Side chain substitutions in a minibinder against a Vulcanisaeta phosphoribosyltransferase

The starting design is a 94-residue minibinder that lays its first two helices against a helix, a strand and the neighboring loops of a phosphoribosyltransferase from Vulcanisaeta. All the structures and effects described here are computed rather than measured, so real binding may differ.

Target sequence: MEFLVLNWQRLVDLTLDLSLMVKESGYRPDSIIAILRGGYIVGKLVSDFLGIDDLAVLGLVSYGTKIGQGEEPVVTYPIIRDLRGKSVLVVDDVADTGKTLATARDLTRFYGAREVRVATLYVKPWSRVKPDYYVGVTDKWVLFPWEVGEVVRNQAQGSDPESVIRNLRLSEYFGNDFVTKLARLLH

Starting binder sequence: NEELFEKLAKILLESRDIVNKAKGIEAKIIFGLFASNLLFKLYREGKVTEKAVEDFKKIAKEEVEYAKKNLPPSDAEYLEKSFDYFIEKVKELL

On binder helix 1, Phe5, Leu8, Ala9 and Leu12 gather around target Phe110, while Leu12, Leu13 and Arg16 meet target Tyr111. Binder Glu2 and Asp17 form salt bridges with target Arg109 and Arg84, respectively. Binder helix 2 follows the target from Val75 to Pro78 using Ile29, Leu33 and Asn37, and reaches the target helix through Ser36, Phe40 and Tyr43. Every substitution is in the binder, and each mutant is compared with the working design, meaning the best one so far.

With Leu13 to Glu and Leu33 to Trp together, predicted binding holds about steady. Glu13 gives up the leucine's contact with target Tyr111 but forms a salt bridge with target Arg84. Trp33 trades packing against target Val75 and Thr76 for contact with Ile67 and a hydrogen bond to the Val75 backbone. The substitutions could each be neutral or could cancel, and neither is kept.

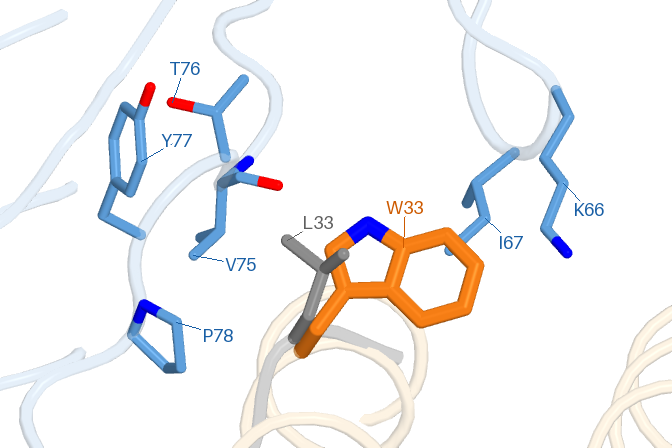
Leu33 to Trp near target Ile67, Val75 and Thr76, with the old side chain in gray, the new one in orange and target residues in blue. In every panel, a dashed line is a polar contact in that particular model; the text follows the consensus of the predictions, so the two can differ.

Per the model, binding after Leu33 to Lys moves sharply upward. The side chain leaves target Val75 and Thr76 and lies against Pro78, with no new salt bridge. Lysine may suit this spot because its carbon chain can cover the proline ring while its charged tip stays in water, though the contacts hardly explain so large a gain. Lys33 enters the working design.

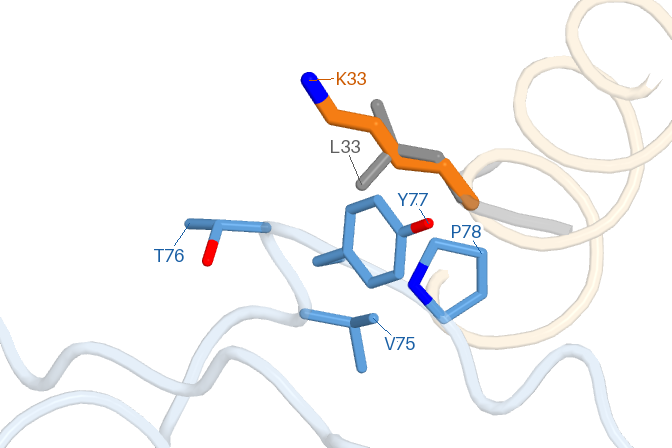
Leu33 to Lys beside target Val75, Thr76, Tyr77 and Pro78.

Computed affinity following Ala9 to Leu turns out lower. Either residue touches target Phe110, but with leucine present, binder Leu8 loses Phe110 and binder Leu12 loses target Tyr111. The extra bulk probably disturbs how helix 1 seats against these rings, so Ala9 stays.

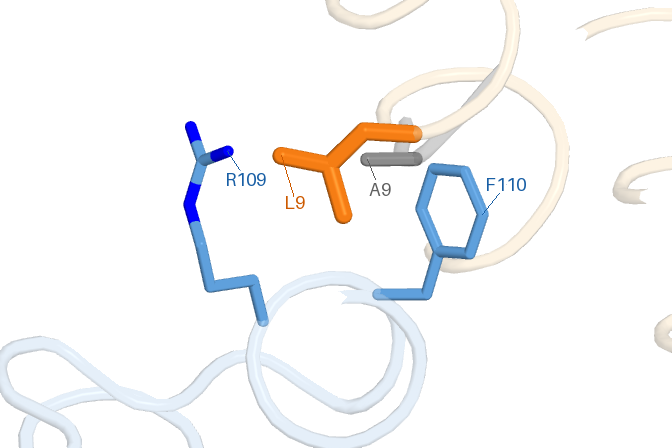
Ala9 to Leu, shown with target Arg109 and Phe110.

The calculations indicate that Leu12 to Arg strongly disfavors complex formation. Arginine still lies against target Phe110 and Tyr111 and even adds a hydrogen bond to the tyrosine, while binder Arg16 loses its hold on that ring. A likely reading is that the new bond cannot pay for putting a charge into a nonpolar patch, close to another arginine. Leu12 is retained.

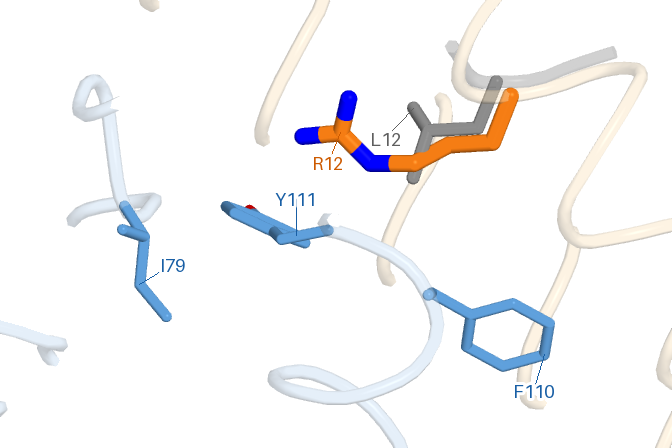
Leu12 to Arg among target Ile79, Phe110 and Tyr111.

With Gly32 to Phe, binding is predicted to weaken greatly. This glycine on helix 2 only grazes target Pro78 and Tyr111. The mutant cannot be placed reliably on the target, so there are no new contacts to interpret. Plausibly the helix passes too close here to admit a ring, and the working design keeps its glycine.

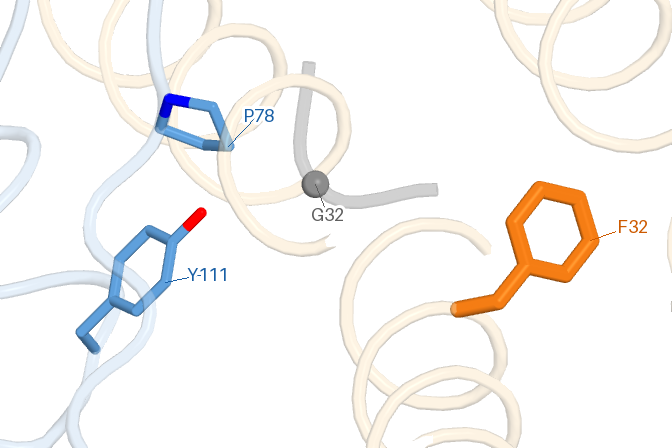
Gly32 to Phe, with the mutant overlaid on the working design's pose near target Pro78 and Tyr111.

After Ser36 to Gln, modelled binding falls far below that of the working design. Serine rests against target Val75 and hydrogen bonds to Tyr111. Glutamine keeps a bond to that tyrosine, adds one to the backbone of target Ile79, and exchanges Val75 for packing against Pro78, Leu107 and Tyr111. Elsewhere, binder Ile25 gains target Ile80 and binder Leu8 loses target Phe110. The richer contacts do not explain the drop, although fitting a longer polar group here may strain the interface. Ser36 stays.

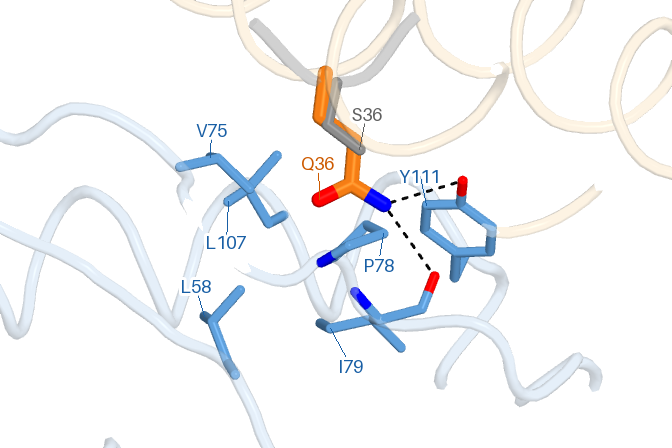
Ser36 to Gln with target Val75, Pro78, Ile79, Leu107 and Tyr111.

Predicted affinity following Arg44 to His is essentially unchanged. On helix 2, histidine remains against target Glu72, with a hydrogen bond replacing the salt bridge. Binder Leu8 also loses target Phe110, and binder Phe40 loses target Asp106. This suggests that neither the charge pair nor those contacts are critical. The substitution is not carried forward.

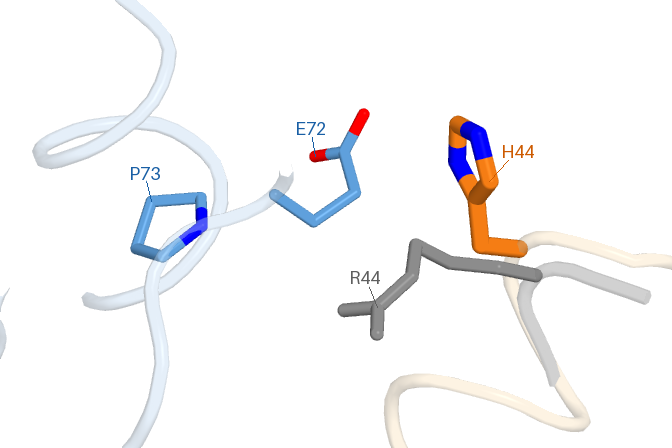
Arg44 to His next to target Glu72 and Pro73.

In the calculations, combining Ala9 to Leu with Arg16 to Met heavily disfavors the complex. Leu9 again touches target Phe110 while binder Leu8 loses it. Arg16 hydrogen bonds to the backbone of target Ile80 and Arg81 and leans on Tyr111, whereas methionine lacks those bonds and only brushes the ring. Since Ala9 to Leu alone costs less, methionine seems to add to the damage, perhaps by giving up both the bonds and the packing. Neither is kept.

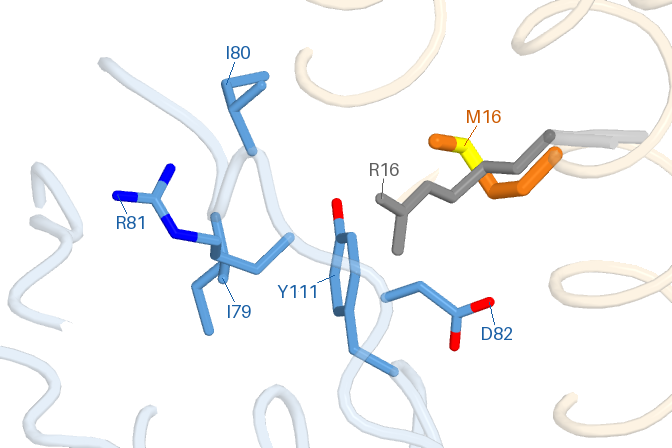
Arg16 to Met near target Ile80, Arg81 and Tyr111.

With Asn37 to Tyr, expected binding weakens. The asparagine on helix 2 sits against target Val75 and hydrogen bonds to its backbone, while tyrosine finds no lasting contact. A short amide appears to have the reach and geometry to pair with this strand, so Asn37 remains.

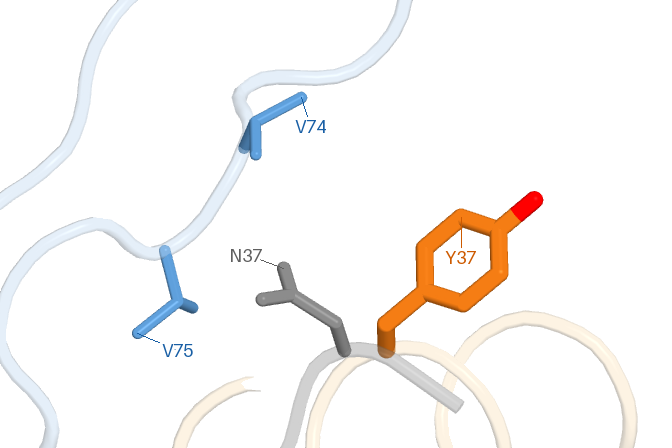
Asn37 to Tyr alongside target Val74 and Val75.

Per the model, binding moves downward after Phe5 to Tyr plus Tyr43 to Asn. Tyr5 still meets target Arg109 and Phe110, and Asn43 still touches Phe110. Binder Ile25 picks up target Ile80, but binder Leu8 and Lys33 lose target Phe110 and Pro78, respectively. Both substitutions make the surroundings of Phe110 more polar, which may be the cost, but their effects cannot be separated. Both are dropped.

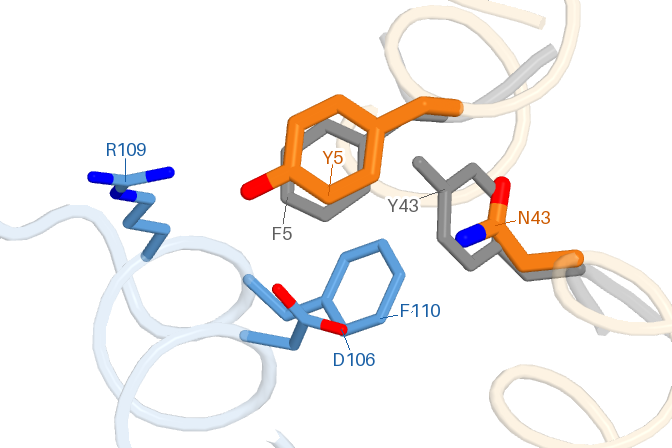
Phe5 to Tyr and Tyr43 to Asn around target Asp106, Arg109 and Phe110.

Computed affinity following Arg44 to Trp comes out about the same. Tryptophan lies against target Glu72 without the arginine's salt bridge. As with histidine, the position seems tolerant of a large side chain that lacks the charge. The working design keeps Arg44.

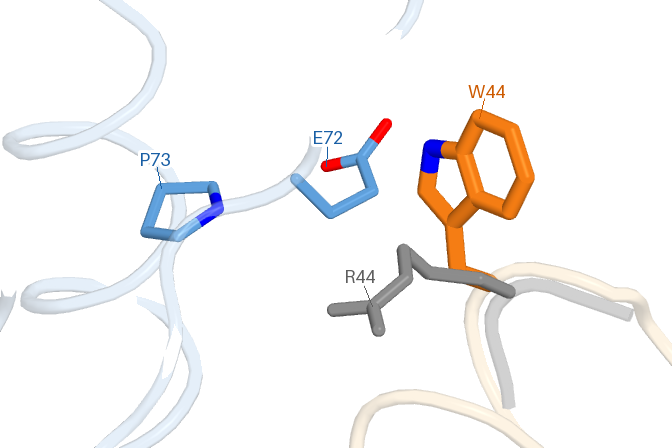
Arg44 to Trp beside target Glu72 and Pro73.

The calculations show Leu13 to Lys with Arg16 to Glu strongly disfavoring association. Lys13 keeps contact with target Arg84 but loses Tyr111. Glu16 hardly reaches that tyrosine and cannot donate the arginine's hydrogen bonds to the target backbone, and binder Leu8 loses target Phe110. Uncovering Tyr111 and placing a positive charge beside Arg84 could both contribute. Neither substitution is retained.

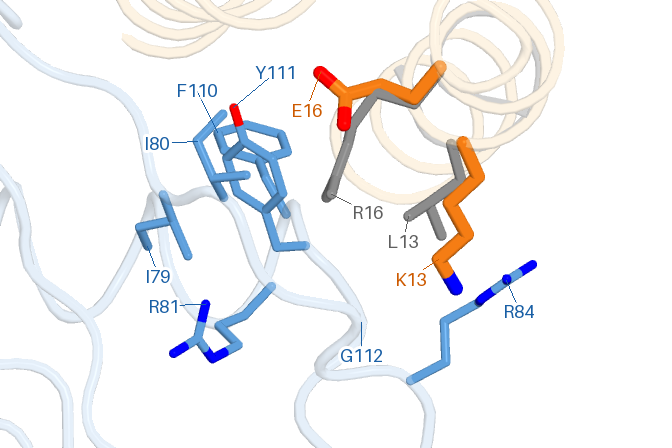
Leu13 to Lys and Arg16 to Glu with target Ile80, Arg81, Arg84 and Tyr111.

With Phe40 to Tyr, modelled binding stays roughly level. Both rings reach from helix 2 to target Thr103 and Asp106. The added hydroxyl hydrogen bonds to Thr103, but contact with target Phe110 disappears, which looks like an even trade. Phe40 stays in the working design.

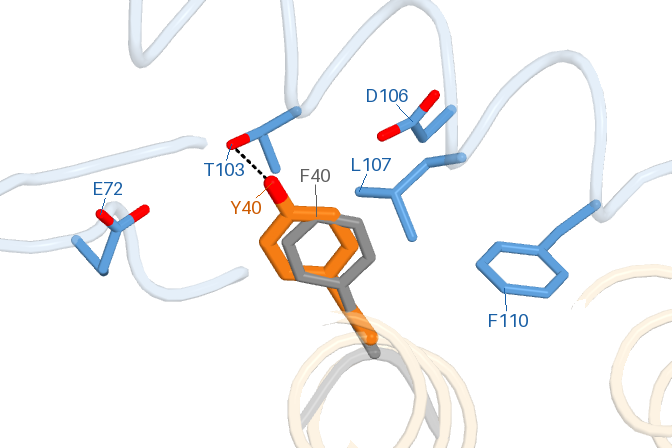
Phe40 to Tyr facing target Thr103, Asp106 and Phe110.

After Arg16 to Leu together with Leu39 to Val, predicted binding rises far above that of the working design. Leu16 loses the hydrogen bonds to the backbone of target Ile80 and Arg81 but, unlike methionine or glutamate, stays packed against Tyr111. On helix 2, Val39 touches target Phe110, where leucine had no consistent target contact. Nonpolar cover for the rings may therefore matter more than those bonds, although neither substitution is tested alone. Both are carried forward.

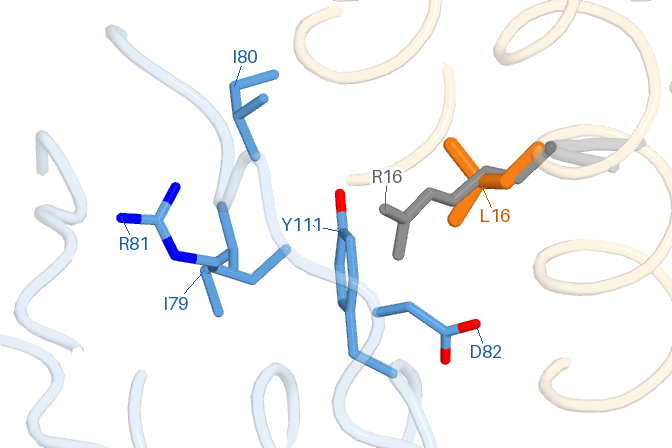
Arg16 to Leu, shown with target Ile80, Arg81 and Tyr111.

Expected affinity following Ile25 to Thr is little changed. This helix 2 isoleucine only skims target Tyr77, and threonine makes no persistent contact, while binder Ile29 gains target Pro78. The position is probably too peripheral for this change in polarity to matter. Ile25 is left in place.

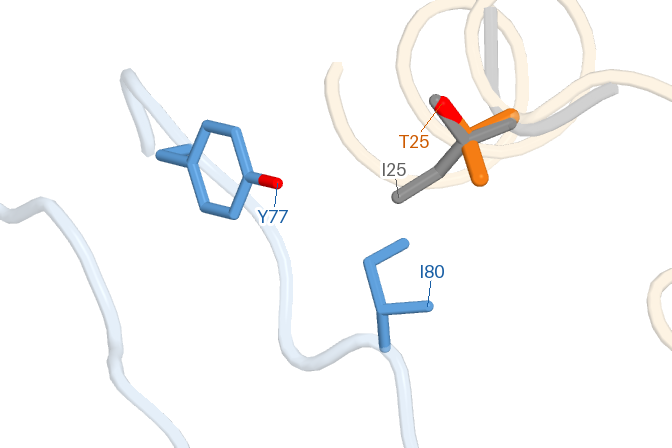
Ile25 to Thr near target Tyr77 and Ile80.

By calculation, Leu13 to Tyr with Arg44 to Asn greatly disfavors complex formation. Tyr13 touches target Arg84 but no longer Tyr111, and the short Asn44 scarcely reaches target Glu72, which the arginine rests against. The earlier tolerance at binder position 44 casts suspicion on Tyr13, but those replacements both kept their contact with Glu72, so either substitution could be responsible. Neither is kept.

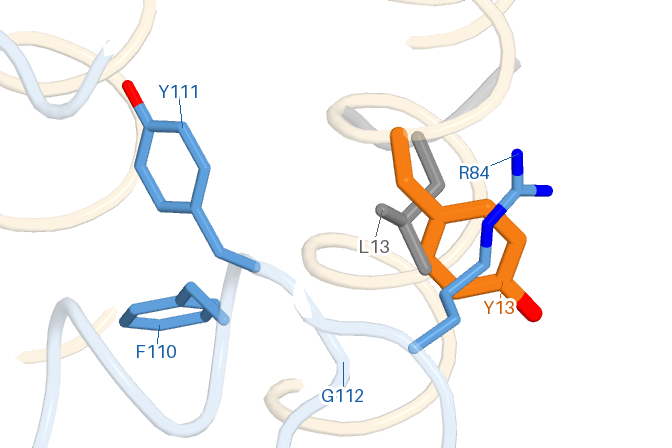
Leu13 to Tyr among target Arg84, Phe110 and Tyr111.

With Phe40 to Leu, predicted binding improves. In the current working design the phenylalanine packs only against target Thr103, whereas leucine also reaches Leu107 and Phe110. Binder Ile29 gains target Pro78, binder Ser36 gains target Leu107, and binder Arg44 hydrogen bonds to the backbone of target Pro73. The smaller, branched side chain seems to let helix 2 settle more snugly than either aromatic ring does. Leu40 is kept.

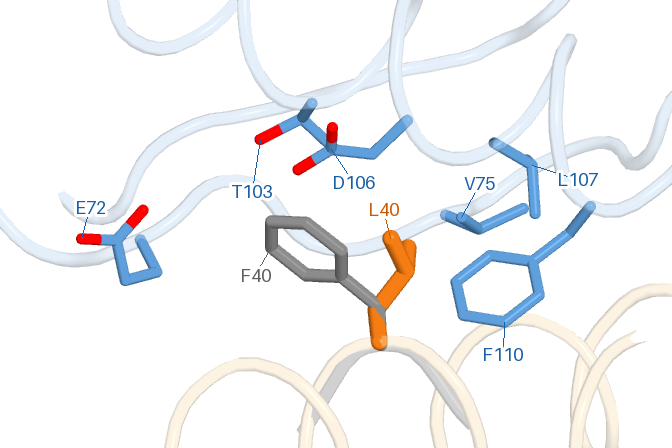
Phe40 to Leu facing target Thr103, Leu107 and Phe110.

The best design of the series combines Arg16 to Leu, Leu33 to Lys, Leu39 to Val and Phe40 to Leu. It is predicted to bind far better than the start, and its interface is modelled with confidence.

Final binder sequence: NEELFEKLAKILLESLDIVNKAKGIEAKIIFGKFASNLVLKLYREGKVTEKAVEDFKKIAKEEVEYAKKNLPPSDAEYLEKSFDYFIEKVKELL

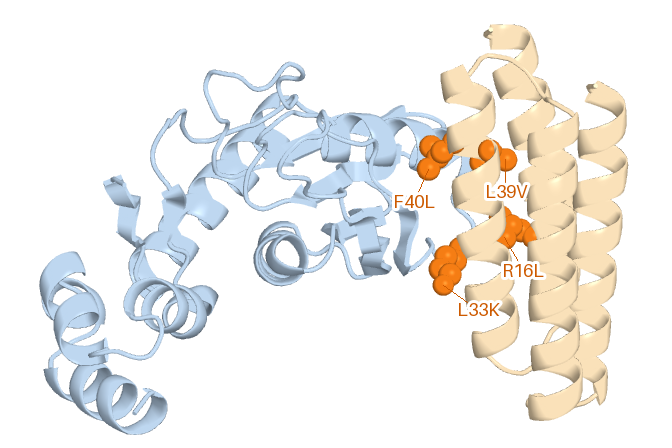
The whole final complex, with the target in pale blue, the binder in pale orange and the side chains that differ from the start as orange spheres.

Against this target, the predictions favor close, mostly nonpolar cover for its Phe110 and Tyr111. Binder Phe5, Leu8, Ala9, Leu12, Val39, Leu40 and Tyr43 surround the first ring, and Leu12, Leu13 and Leu16 cover the second. Fit appears to count for more than size, with alanine preferred to leucine at binder position 9 and leucine to phenylalanine at 40. Leu16 and Val39 are supported as a pair.

Along helix 2, the predictions favor lysine at 33 against target Pro78, glycine at 32, and short polar residues at 36 and 37 that hydrogen bond to target Tyr111 and the Val75 backbone. Binder positions 25 and 44 tolerate the single substitutions tried, while the salt bridges from binder Glu2 and Asp17 are present in the final design but untested. The changes to avoid, on this computed evidence, are added bulk at binder positions 9, 32, 36 and 37, arginine at 12, and combinations that make the surroundings of target Phe110 more polar or pull binder position 16 away from target Tyr111.